Mutating a Nanobody Against an HTH OST-Type Domain

The target is a bacterial HTH OST-type domain-containing protein.

Target sequence: MRKESIPVDLDIVNDIIKELFNKKDVIRTSDIIRQYCGGFYSNKGISAFRSFNAQFGKLLKRNEEFLGIHEVRAGVSEKDDLDHPTTTSEWEGSVS

Starting nanobody, numbered sequentially along the chain: QVQLQESGGGLVQPGGSLRLSCAASGSISSIGTMGWYRQAPGKQREQVATILSSGTAYYADSVKGRFTISRDNAKNTVYLQMNSLKPEDTAVYYCNAFFRVSRRGFSDSWGQGTQVTVSS

This is the structural model for those sequences.
Amino acid sequence: MRKESIPVDLDIVNDIIKELFNKKDVIRTSDIIRQYCGGFYSNKGISAFRSFNAQFGKLLKRNEEFLGIHEVRAGVSEKDDLDHPTTTSEWEGSVS
Amino acid sequence: QVQLQESGGGLVQPGGSLRLSCAASGSISSIGTMGWYRQAPGKQREQVATILSSGTAYYADSVKGRFTISRDNAKNTVYLQMNSLKPEDTAVYYCNAFFRVSRRGFSDSWGQGTQVTVSS
Repeated sequence: MRKESIPVDLDIVNDIIKELFNKKDVIRTSDIIRQYCGGFYSNKGISAFRSFNAQFGKLLKRNEEFLGIHEVRAGVSEKDDLDHPTTTSEWEGSVS
Repeated sequence: QVQLQESGGGLVQPGGSLRLSCAASGSISSIGTMGWYRQAPGKQREQVATILSSGTAYYADSVKGRFTISRDNAKNTVYLQMNSLKPEDTAVYYCNAFFRVSRRGFSDSWGQGTQVTVSS
């Protein structure tokens, strides 16, 4: 069973990751959140440790083997869907 | 605070149908992925169907071809059409949704559940 503390289905995450890799060689946690949740928004005023974005990132990290990914960069600057600055991690596919 | 309210459960004979609804209420800026889960006595809660905000739907293998998830974004409501019901579908059905309030990121909430009983 691939359930975590947030009710995110890892099989769905896996399908999203495969779809993203059809388009890009490097994907971001924010890309996955956008597809899964319908948007990506900074945790302004909320601790990053306890935020939804941080929990999603930890879920990816704990499940790298199942998802076939590995983290290649952390703390990458970008903007959320309201143009607020934030950070994310970047991932590459593991060797096939 | 966002509240989810399930309805539509009940007692039905094998082969019958039920339609579940789950309406989200409260101060909601946007609603994302919504889903249905179920828990039978003595078992862990399991995913039944999930619908992304894009409209893409996913189903547990045990319900594929029999259940259909849909959503009405204007009403912040998710539905589960359950056809060809079997005794093994007997469970409390819960909805879950990801949502945003104000300028905050996503969080999730659970409904209190609705009982579905399929009696032989």

All structures and binding effects are predictions drawn from computer models of the interface, not measurements.

Round 1. The starting nanobody serves as the reference, the best design so far. Isoleucine is put in place of its Thr50, a CDR2 residue resting against the target's Ile12. The mutation is predicted to compromise affinity severely. No reliable binding pose emerges. Although isoleucine would seem to suit a hydrophobic neighbor, the site may need threonine's smaller size or its hydroxyl group.

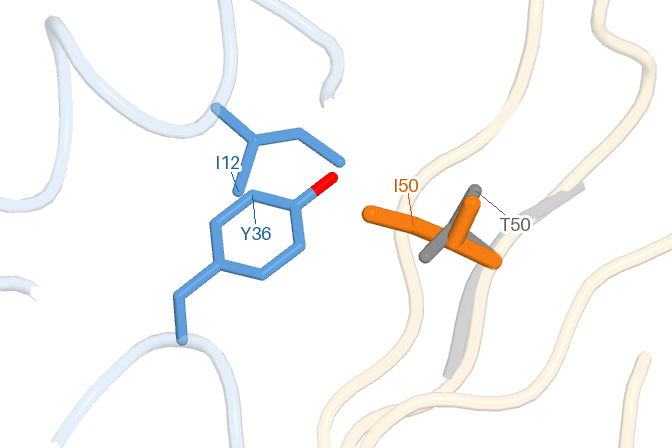
Isoleucine in place of Thr50, overlaid on the reference pose near target Ile12 and Tyr36, with the old side chain gray, the new one orange and target residues blue. Only one of the repeated predictions is pictured each time, with dashes for its possible hydrogen bonds; some don't hold up in repeat predictions, and the text doesn't count them.

Round 2. Glycine goes in place of Leu52, which lies in CDR2 and only grazes the target's Ile12, Gln35 and Tyr36. With glycine, predicted binding comes out far weaker than for the reference. The model cannot place this variant with confidence. Such light contacts hardly explain the loss, but glycine removes nonpolar surface and may also make the loop too flexible.

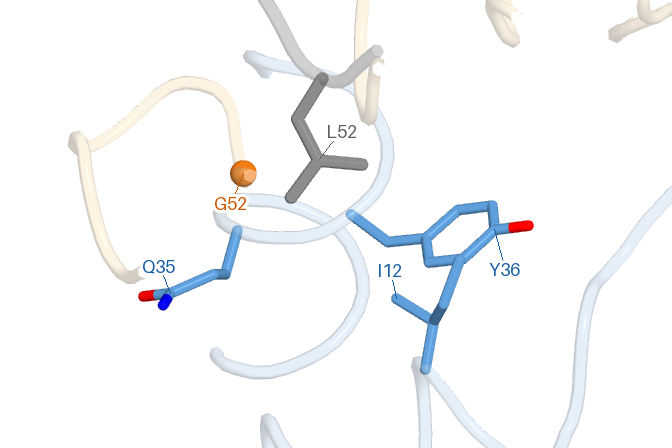
Glycine in place of Leu52, with target Ile12, Gln35 and Tyr36.

Round 3. Aspartate is tried in place of Asn96, which sits at the base of CDR3 against the target's Pro7. Introducing it sharply decreases the computed affinity. The resulting pose is uncertain. Because the two side chains are nearly identical in shape, the likely cause is a negative charge partly buried beside the nonpolar proline ring.

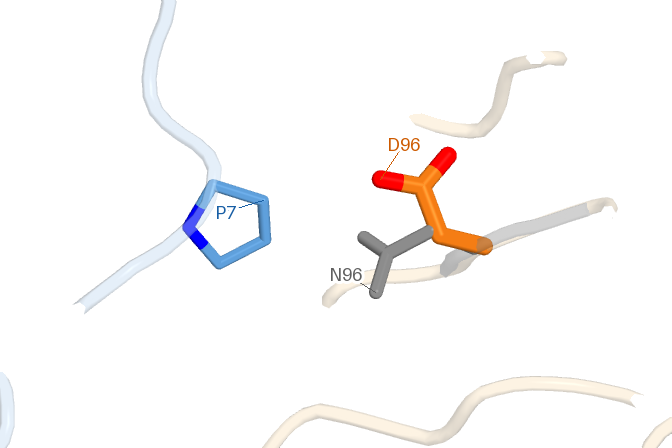
Aspartate in place of Asn96, overlaid on the reference pose beside target Pro7.

Round 4. The binder receives asparagine in place of Thr33 and arginine in place of Ser53. Thr33, in CDR1, leans on the target's Tyr36 and hydrogen-bonds to its backbone, while Ser53, in CDR2, just reaches the target's Cys37 and Gly38. The binder bearing both is predicted to engage the target far less tightly than the reference does. It has no dependable pose. Disturbing the threonine's hydrogen bond is a plausible cause, but this round cannot separate the two mutations.

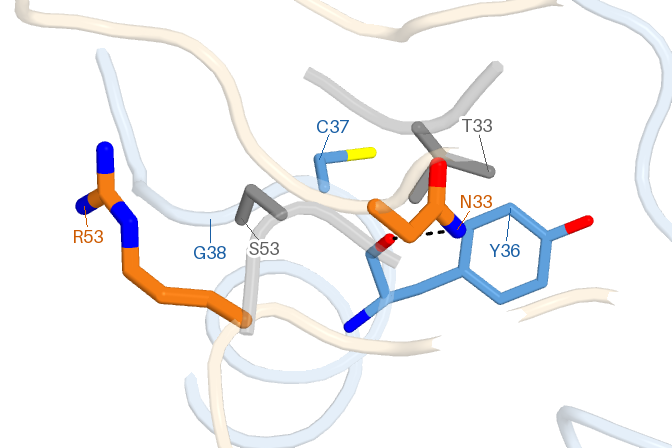
Asparagine in place of Thr33 and arginine in place of Ser53, with target Tyr36, Cys37 and Gly38.

Round 5. Methionine goes in place of Arg100, a CDR3 residue lying along the target's Tyr41. With methionine, the modelled hold on the target is essentially unchanged. Met100 meets the same tyrosine, which suggests that arginine contributes through its hydrocarbon stem rather than its charge. The reference keeps Arg100.

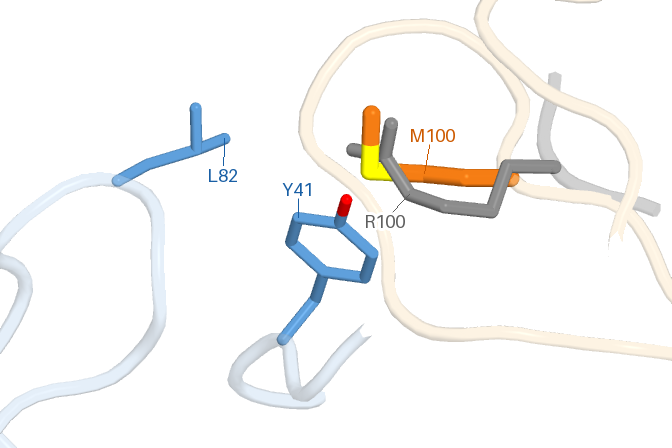
Methionine in place of Arg100, with target Tyr41 and Leu82.

Round 6. Tyrosine in place of Gly32 is combined with valine in place of Thr50. Gly32, in CDR1, brushes the target's Cys37, and Thr50 contacts the target's Ile12. Introduced into the binder, the pair gives a predicted affinity that is badly compromised. No convincing complex forms in the model. A large ring may not fit where glycine was, and valine, like isoleucine in round 1, lacks threonine's hydroxyl. Either could be responsible.

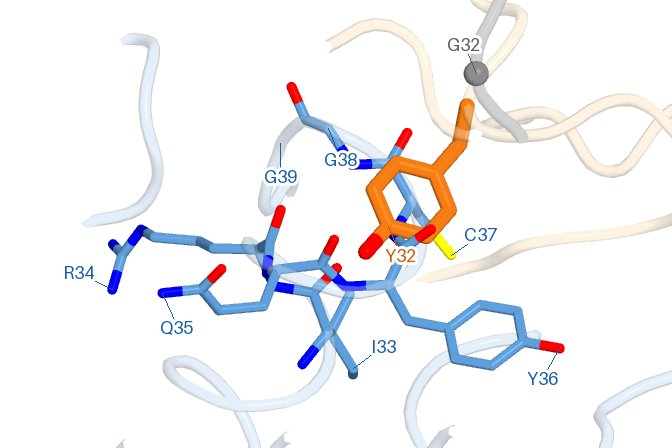
Tyrosine in place of Gly32, overlaid on the reference pose beside the target stretch from Ile33 to Gly39.

Round 7. Alanine is put in place of Gly105, a CDR3 residue in faint contact with the target's Tyr41 and Ser42. The mutation is predicted to compromise affinity. Ala105 reaches the target's Phe52, and binder Thr33 and Phe98 gain contacts with the target's Tyr36. However, framework residues Tyr37 and Trp110 lose, respectively, a hydrogen bond and a nonpolar contact with the target's Pro7. The added methyl group may reseat the binder at the expense of that patch.

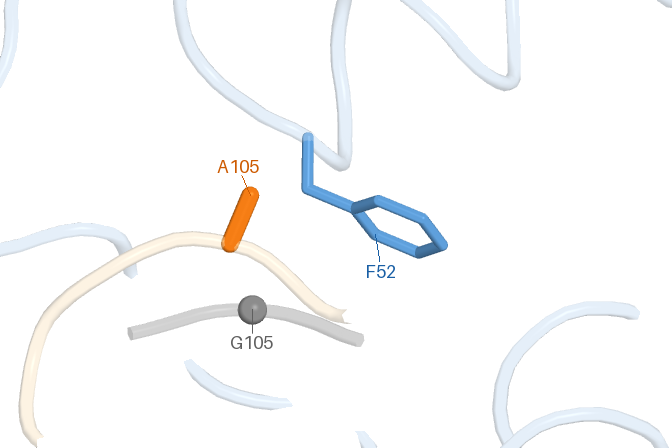
Alanine in place of Gly105 near target Phe52, with the earlier binder overlaid on the new pose.

Round 8. Asparagine goes in place of Phe98, whose ring extends from CDR3 to the target's Pro7 and Phe52. With asparagine, computed binding comes out far weaker than for the reference. The model finds no trustworthy arrangement of the two proteins. A small polar amide is probably a poor substitute for a ring that bridges hydrophobic side chains.

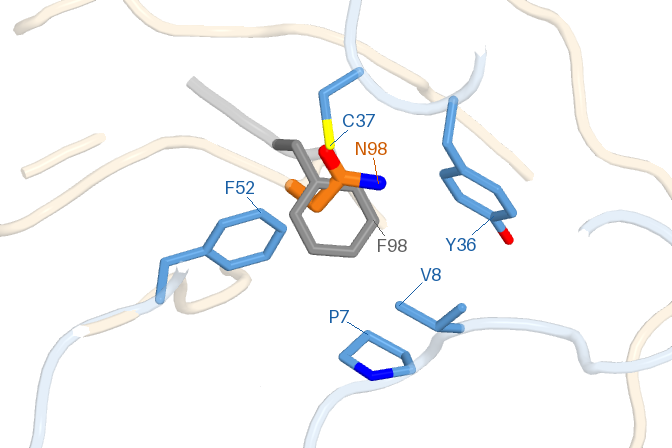
Asparagine in place of Phe98, overlaid on the reference pose among target Pro7, Val8, Tyr36, Cys37 and Phe52.

Round 9. Alanine is tried in place of Phe106, a CDR3 residue nestled among the target's Cys37, Gly39, Tyr41 and Phe52. Introducing it decreases the predicted affinity. Ala106 retains only the contact with Phe52, and a new one between binder Phe98 and target Tyr36 does not compensate. A methyl group seems too small to fill this largely nonpolar site.

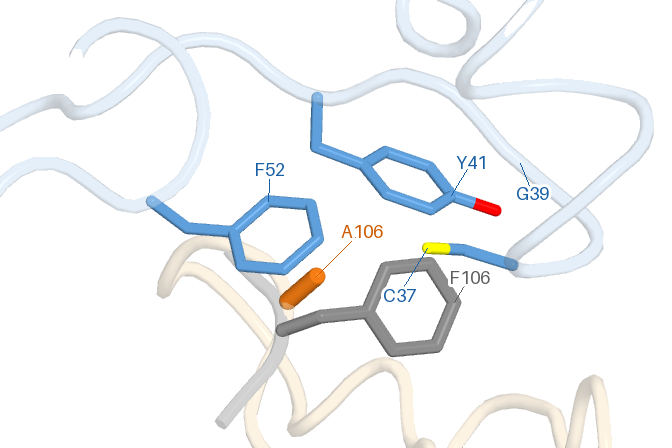
Alanine in place of Phe106, with target Cys37, Gly39, Tyr41 and Phe52.

Round 10. Leucine goes in place of the same Phe106, amid the target's Cys37, Gly39, Tyr41 and Phe52. The binder bearing leucine is predicted to engage the target more tightly than the reference does. Leu106 gives up Gly39 but keeps the other partners. Binder Thr33 now touches the target's Cys37, forming a hydrogen bond between their backbones, and binder Phe98 reaches the target's Tyr36. The site appears to need hydrophobic bulk, though not necessarily a ring, and leucine may let its neighbors settle closer. This variant becomes the reference.

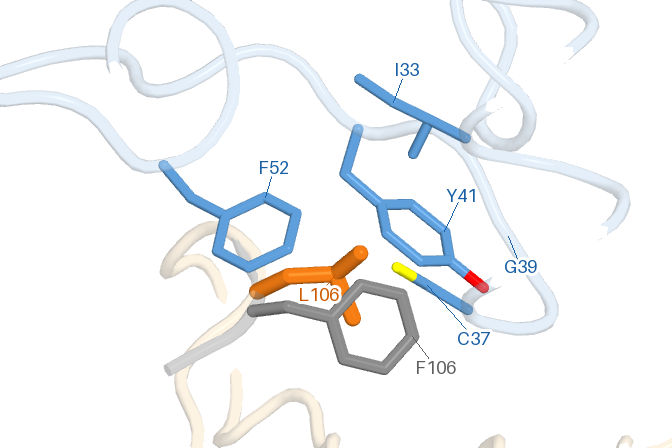
Leucine in place of Phe106, with target Ile33, Cys37, Gly39, Tyr41 and Phe52.

Round 11. Asparagine is put in place of Tyr58, which in the reference extends from CDR2 over the target's Ile12 and Asp15 and hydrogen-bonds to the aspartate. With asparagine, the modelled hold on the target loosens greatly. The binder adopts a different pose, in which Asn58 scarcely reaches Asp15. In this setting, the shorter side chain apparently finds nothing to replace the tyrosine's interactions, and Tyr58 stays.

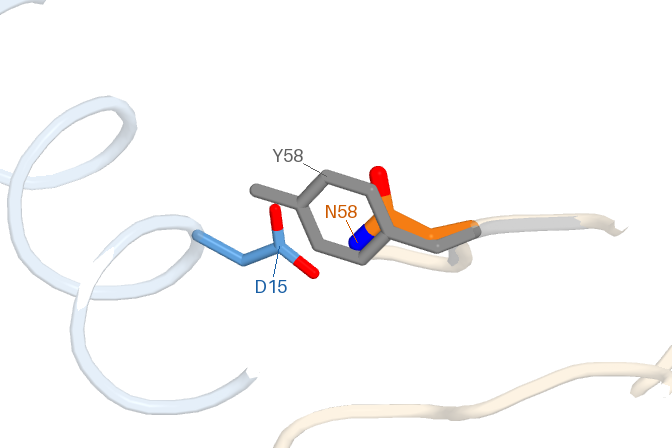
Asparagine in place of Tyr58 near target Asp15, with the earlier binder overlaid on the new pose.

Round 12. CDR3 receives tryptophan in place of Leu106 and valine in place of Asp108. The leucine contacts the target's Cys37, Tyr41 and Phe52, and the aspartate lies against the target's Pro7. Introduced together, the mutations give a computed affinity that is improved. Trp106 keeps leucine's partners, adds Gly38 and Gly39, and hydrogen-bonds to the Gly39 backbone, while Val108 stays on Pro7. Binder Phe98 gains the target's Val8, and binder Arg103 hydrogen-bonds to the target's His84, although Thr33 eases away from Cys37 and Asn96 from Pro7. The indole offers both bulk and a hydrogen-bond donor, and valine removes a charge from a nonpolar patch, so either or both may help. The double mutant becomes the reference.

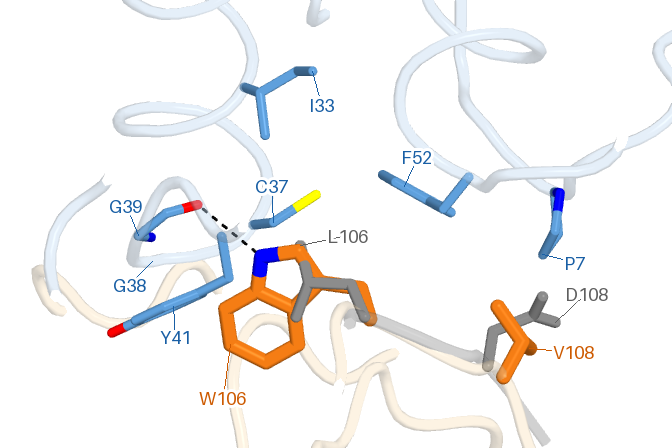
Tryptophan in place of Leu106 and valine in place of Asp108, with target Pro7, Cys37, Gly38, Gly39, Tyr41 and Phe52.

Round 13. Leucine goes in place of Asn96, which now only skims the target's Pro7. The mutation is predicted to leave affinity much as it is. Leu96 makes fuller contact with the proline, and framework Gln47 reaches the target's Asp9, with no net benefit. The contrast with round 3 suggests that this position tolerates a neutral side chain more readily than an acidic one. Asn96 is retained.

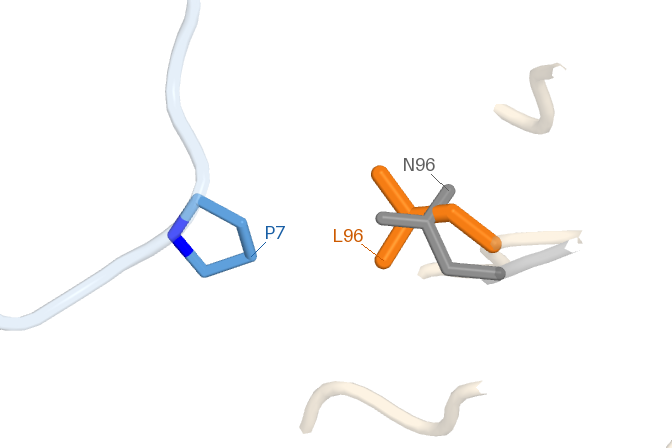
Leucine in place of Asn96, beside target Pro7.

Round 14. Alanine is tried in place of Thr33, which rests on the target's Tyr36 and hydrogen-bonds to the backbones of Tyr36 and Cys37. With alanine, predicted binding comes out weaker than for the reference. Ala33 still touches Tyr36, but the hydrogen bonds vanish. Binder Trp106 also loses the target's Gly38, while binder Arg103 gains the target's Leu82. Threonine's hydroxyl probably secures CDR1 at a distance that lets the backbones pair as well.

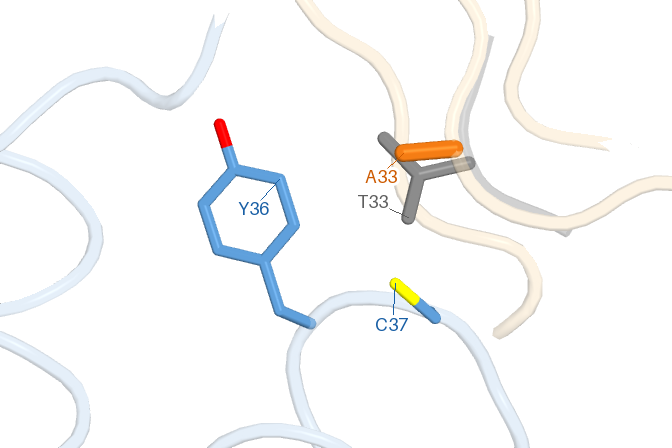
Alanine in place of Thr33, with target Tyr36 and Cys37.

Round 15. Arginine goes in place of Ser53, at the fringe of the target's Cys37 and Gly38, this time as a single mutation. Introducing it leaves the computed affinity about the same. Arg53 lies against Gly38 and hydrogen-bonds to its backbone, but binder Arg103 loses its bond to the target's His84, perhaps cancelling the gain. This tolerance points to Asn33 as the likelier culprit in round 4, although the reference has since changed. Ser53 is kept.

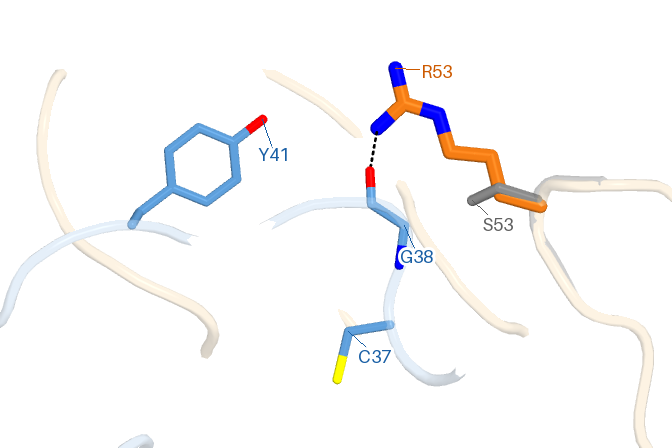
Arginine in place of Ser53, with target Cys37, Gly38 and Tyr41.

Round 16. Histidine is put in place of Asn96, again at the margin of the target's Pro7. The binder bearing histidine is predicted to engage the target about as tightly as the reference does. His96 and framework Tyr37 both settle against Pro7, binder Gln47 meets target Asp9, and binder Val108 meets target Phe52, while binder Phe98 loses target Val8. As with leucine, extra contact around position 96 seems to add little, and the mutation is not adopted.

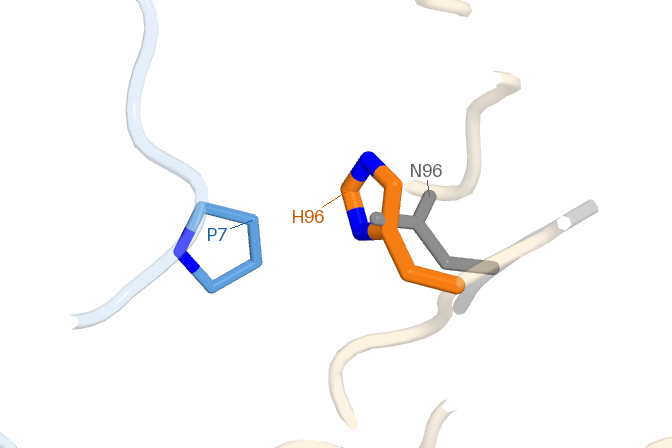
Histidine in place of Asn96, beside target Pro7.

Round 17. Isoleucine goes in place of Arg100, alongside the target's Tyr41. With isoleucine, the modelled hold on the target is practically unchanged. Ile100 preserves the tyrosine contact, though the bond from binder Arg103 to target His84 disappears. Like methionine, isoleucine apparently supplies all the nonpolar surface needed here. The reference stands.

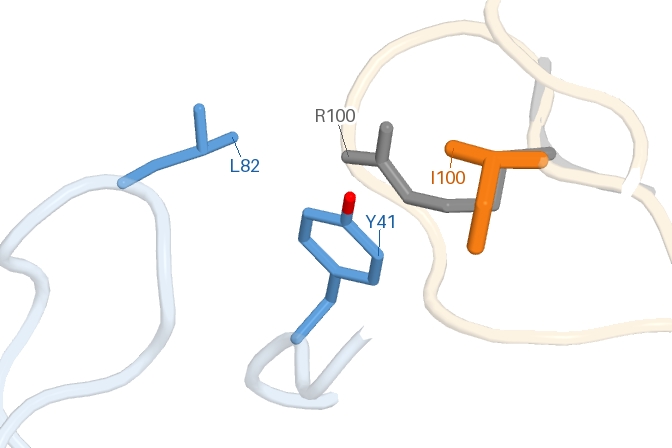
Isoleucine in place of Arg100, with target Tyr41 and Leu82.

Round 18. Alanine in place of Gly32 is paired with tyrosine in place of Arg100. The glycine grazes the target's Cys37, and the arginine flanks the target's Tyr41. Introduced into the binder, the pair gives a predicted affinity that is severely compromised. Ala32 presses against Cys37 and Tyr100 keeps Tyr41, but the pose shifts. Binder Thr33 loses its hydrogen bonds to the target backbone, and binder Leu52 leaves the target's Tyr36. Position 100 has accepted other changes, so crowding at position 32 is the likelier cause, although neither mutation is tested alone.

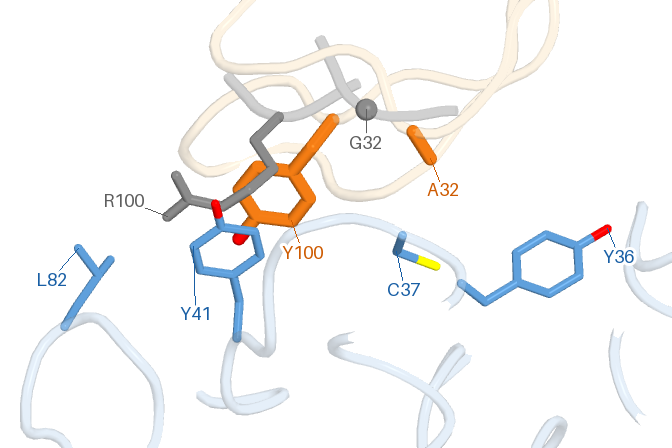
Alanine in place of Gly32 and tyrosine in place of Arg100, with target Tyr36, Cys37, Tyr41 and Leu82.

Round 19. Asparagine is tried in place of Tyr58 again, now in the reference carrying Trp106 and Val108, where the tyrosine touches the target's Ile12 and Asp15 without a hydrogen bond. The mutation is predicted to boost affinity. Asn58 keeps Ile12 and hydrogen-bonds to the target's Asp9. Binder Gln47 also bonds to Asp9, Thr50 rests against it, and Tyr37 contacts the target's Pro7. Lost in exchange are binder Thr33's backbone bond to Cys37, Phe98's contact with Val8, and Trp106's packing against Gly39, though not its hydrogen bond. The smaller amide may let this edge of the binder close around Asp9. The reversal from round 11 suggests that the stronger CDR3 interface holds the pose while it does so. The mutation is kept.

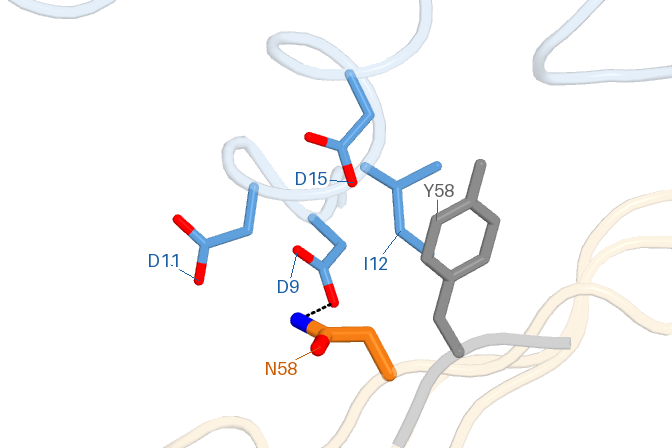
Asparagine in place of Tyr58, with target Asp9, Asp11, Ile12 and Asp15.

The best design overall is that of round 19, with asparagine in place of Tyr58, tryptophan in place of Phe106 and valine in place of Asp108. Its interface is modelled with confidence, and it is predicted to bind far better than the starting nanobody.

Final sequence: QVQLQESGGGLVQPGGSLRLSCAASGSISSIGTMGWYRQAPGKQREQVATILSSGTANYADSVKGRFTISRDNAKNTVYLQMNSLKPEDTAVYYCNAFFRVSRRGWSVSWGQGTQVTVSS

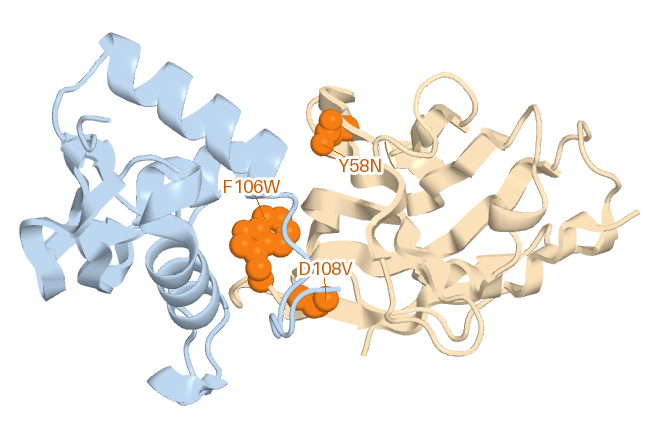
The final complex, with the target pale blue, the binder pale orange and the side chains that differ from the start as orange spheres.

Against this target, the predictions favor a hydrophobic CDR3 core bordered by well-placed hydrogen bonds. Binder Phe98 spans the target's Pro7, Tyr36, Cys37 and Phe52. Position 106 needs a bulky nonpolar side chain against the target's Cys37, Tyr41 and Phe52: leucine serves, and tryptophan, accompanied by Val108 on Pro7, also bonds to the Gly39 backbone. At the border, the models favor Thr33 bonding to the backbone of target Tyr36, and Thr50 and Leu52 beside target Ile12. Asn58 bonding to target Asp9 is favored only in the binder that already has Trp106 and Val108.

Positions 53, 96 and 100 allow some variation, with no predicted gain. The predictions argue against acid at 96, a small polar residue at 98, alanine at 33 or 106, isoleucine at 50 and glycine at 52. They also favor keeping Gly105 and, less certainly, Gly32, where even a methyl group may disturb the fit.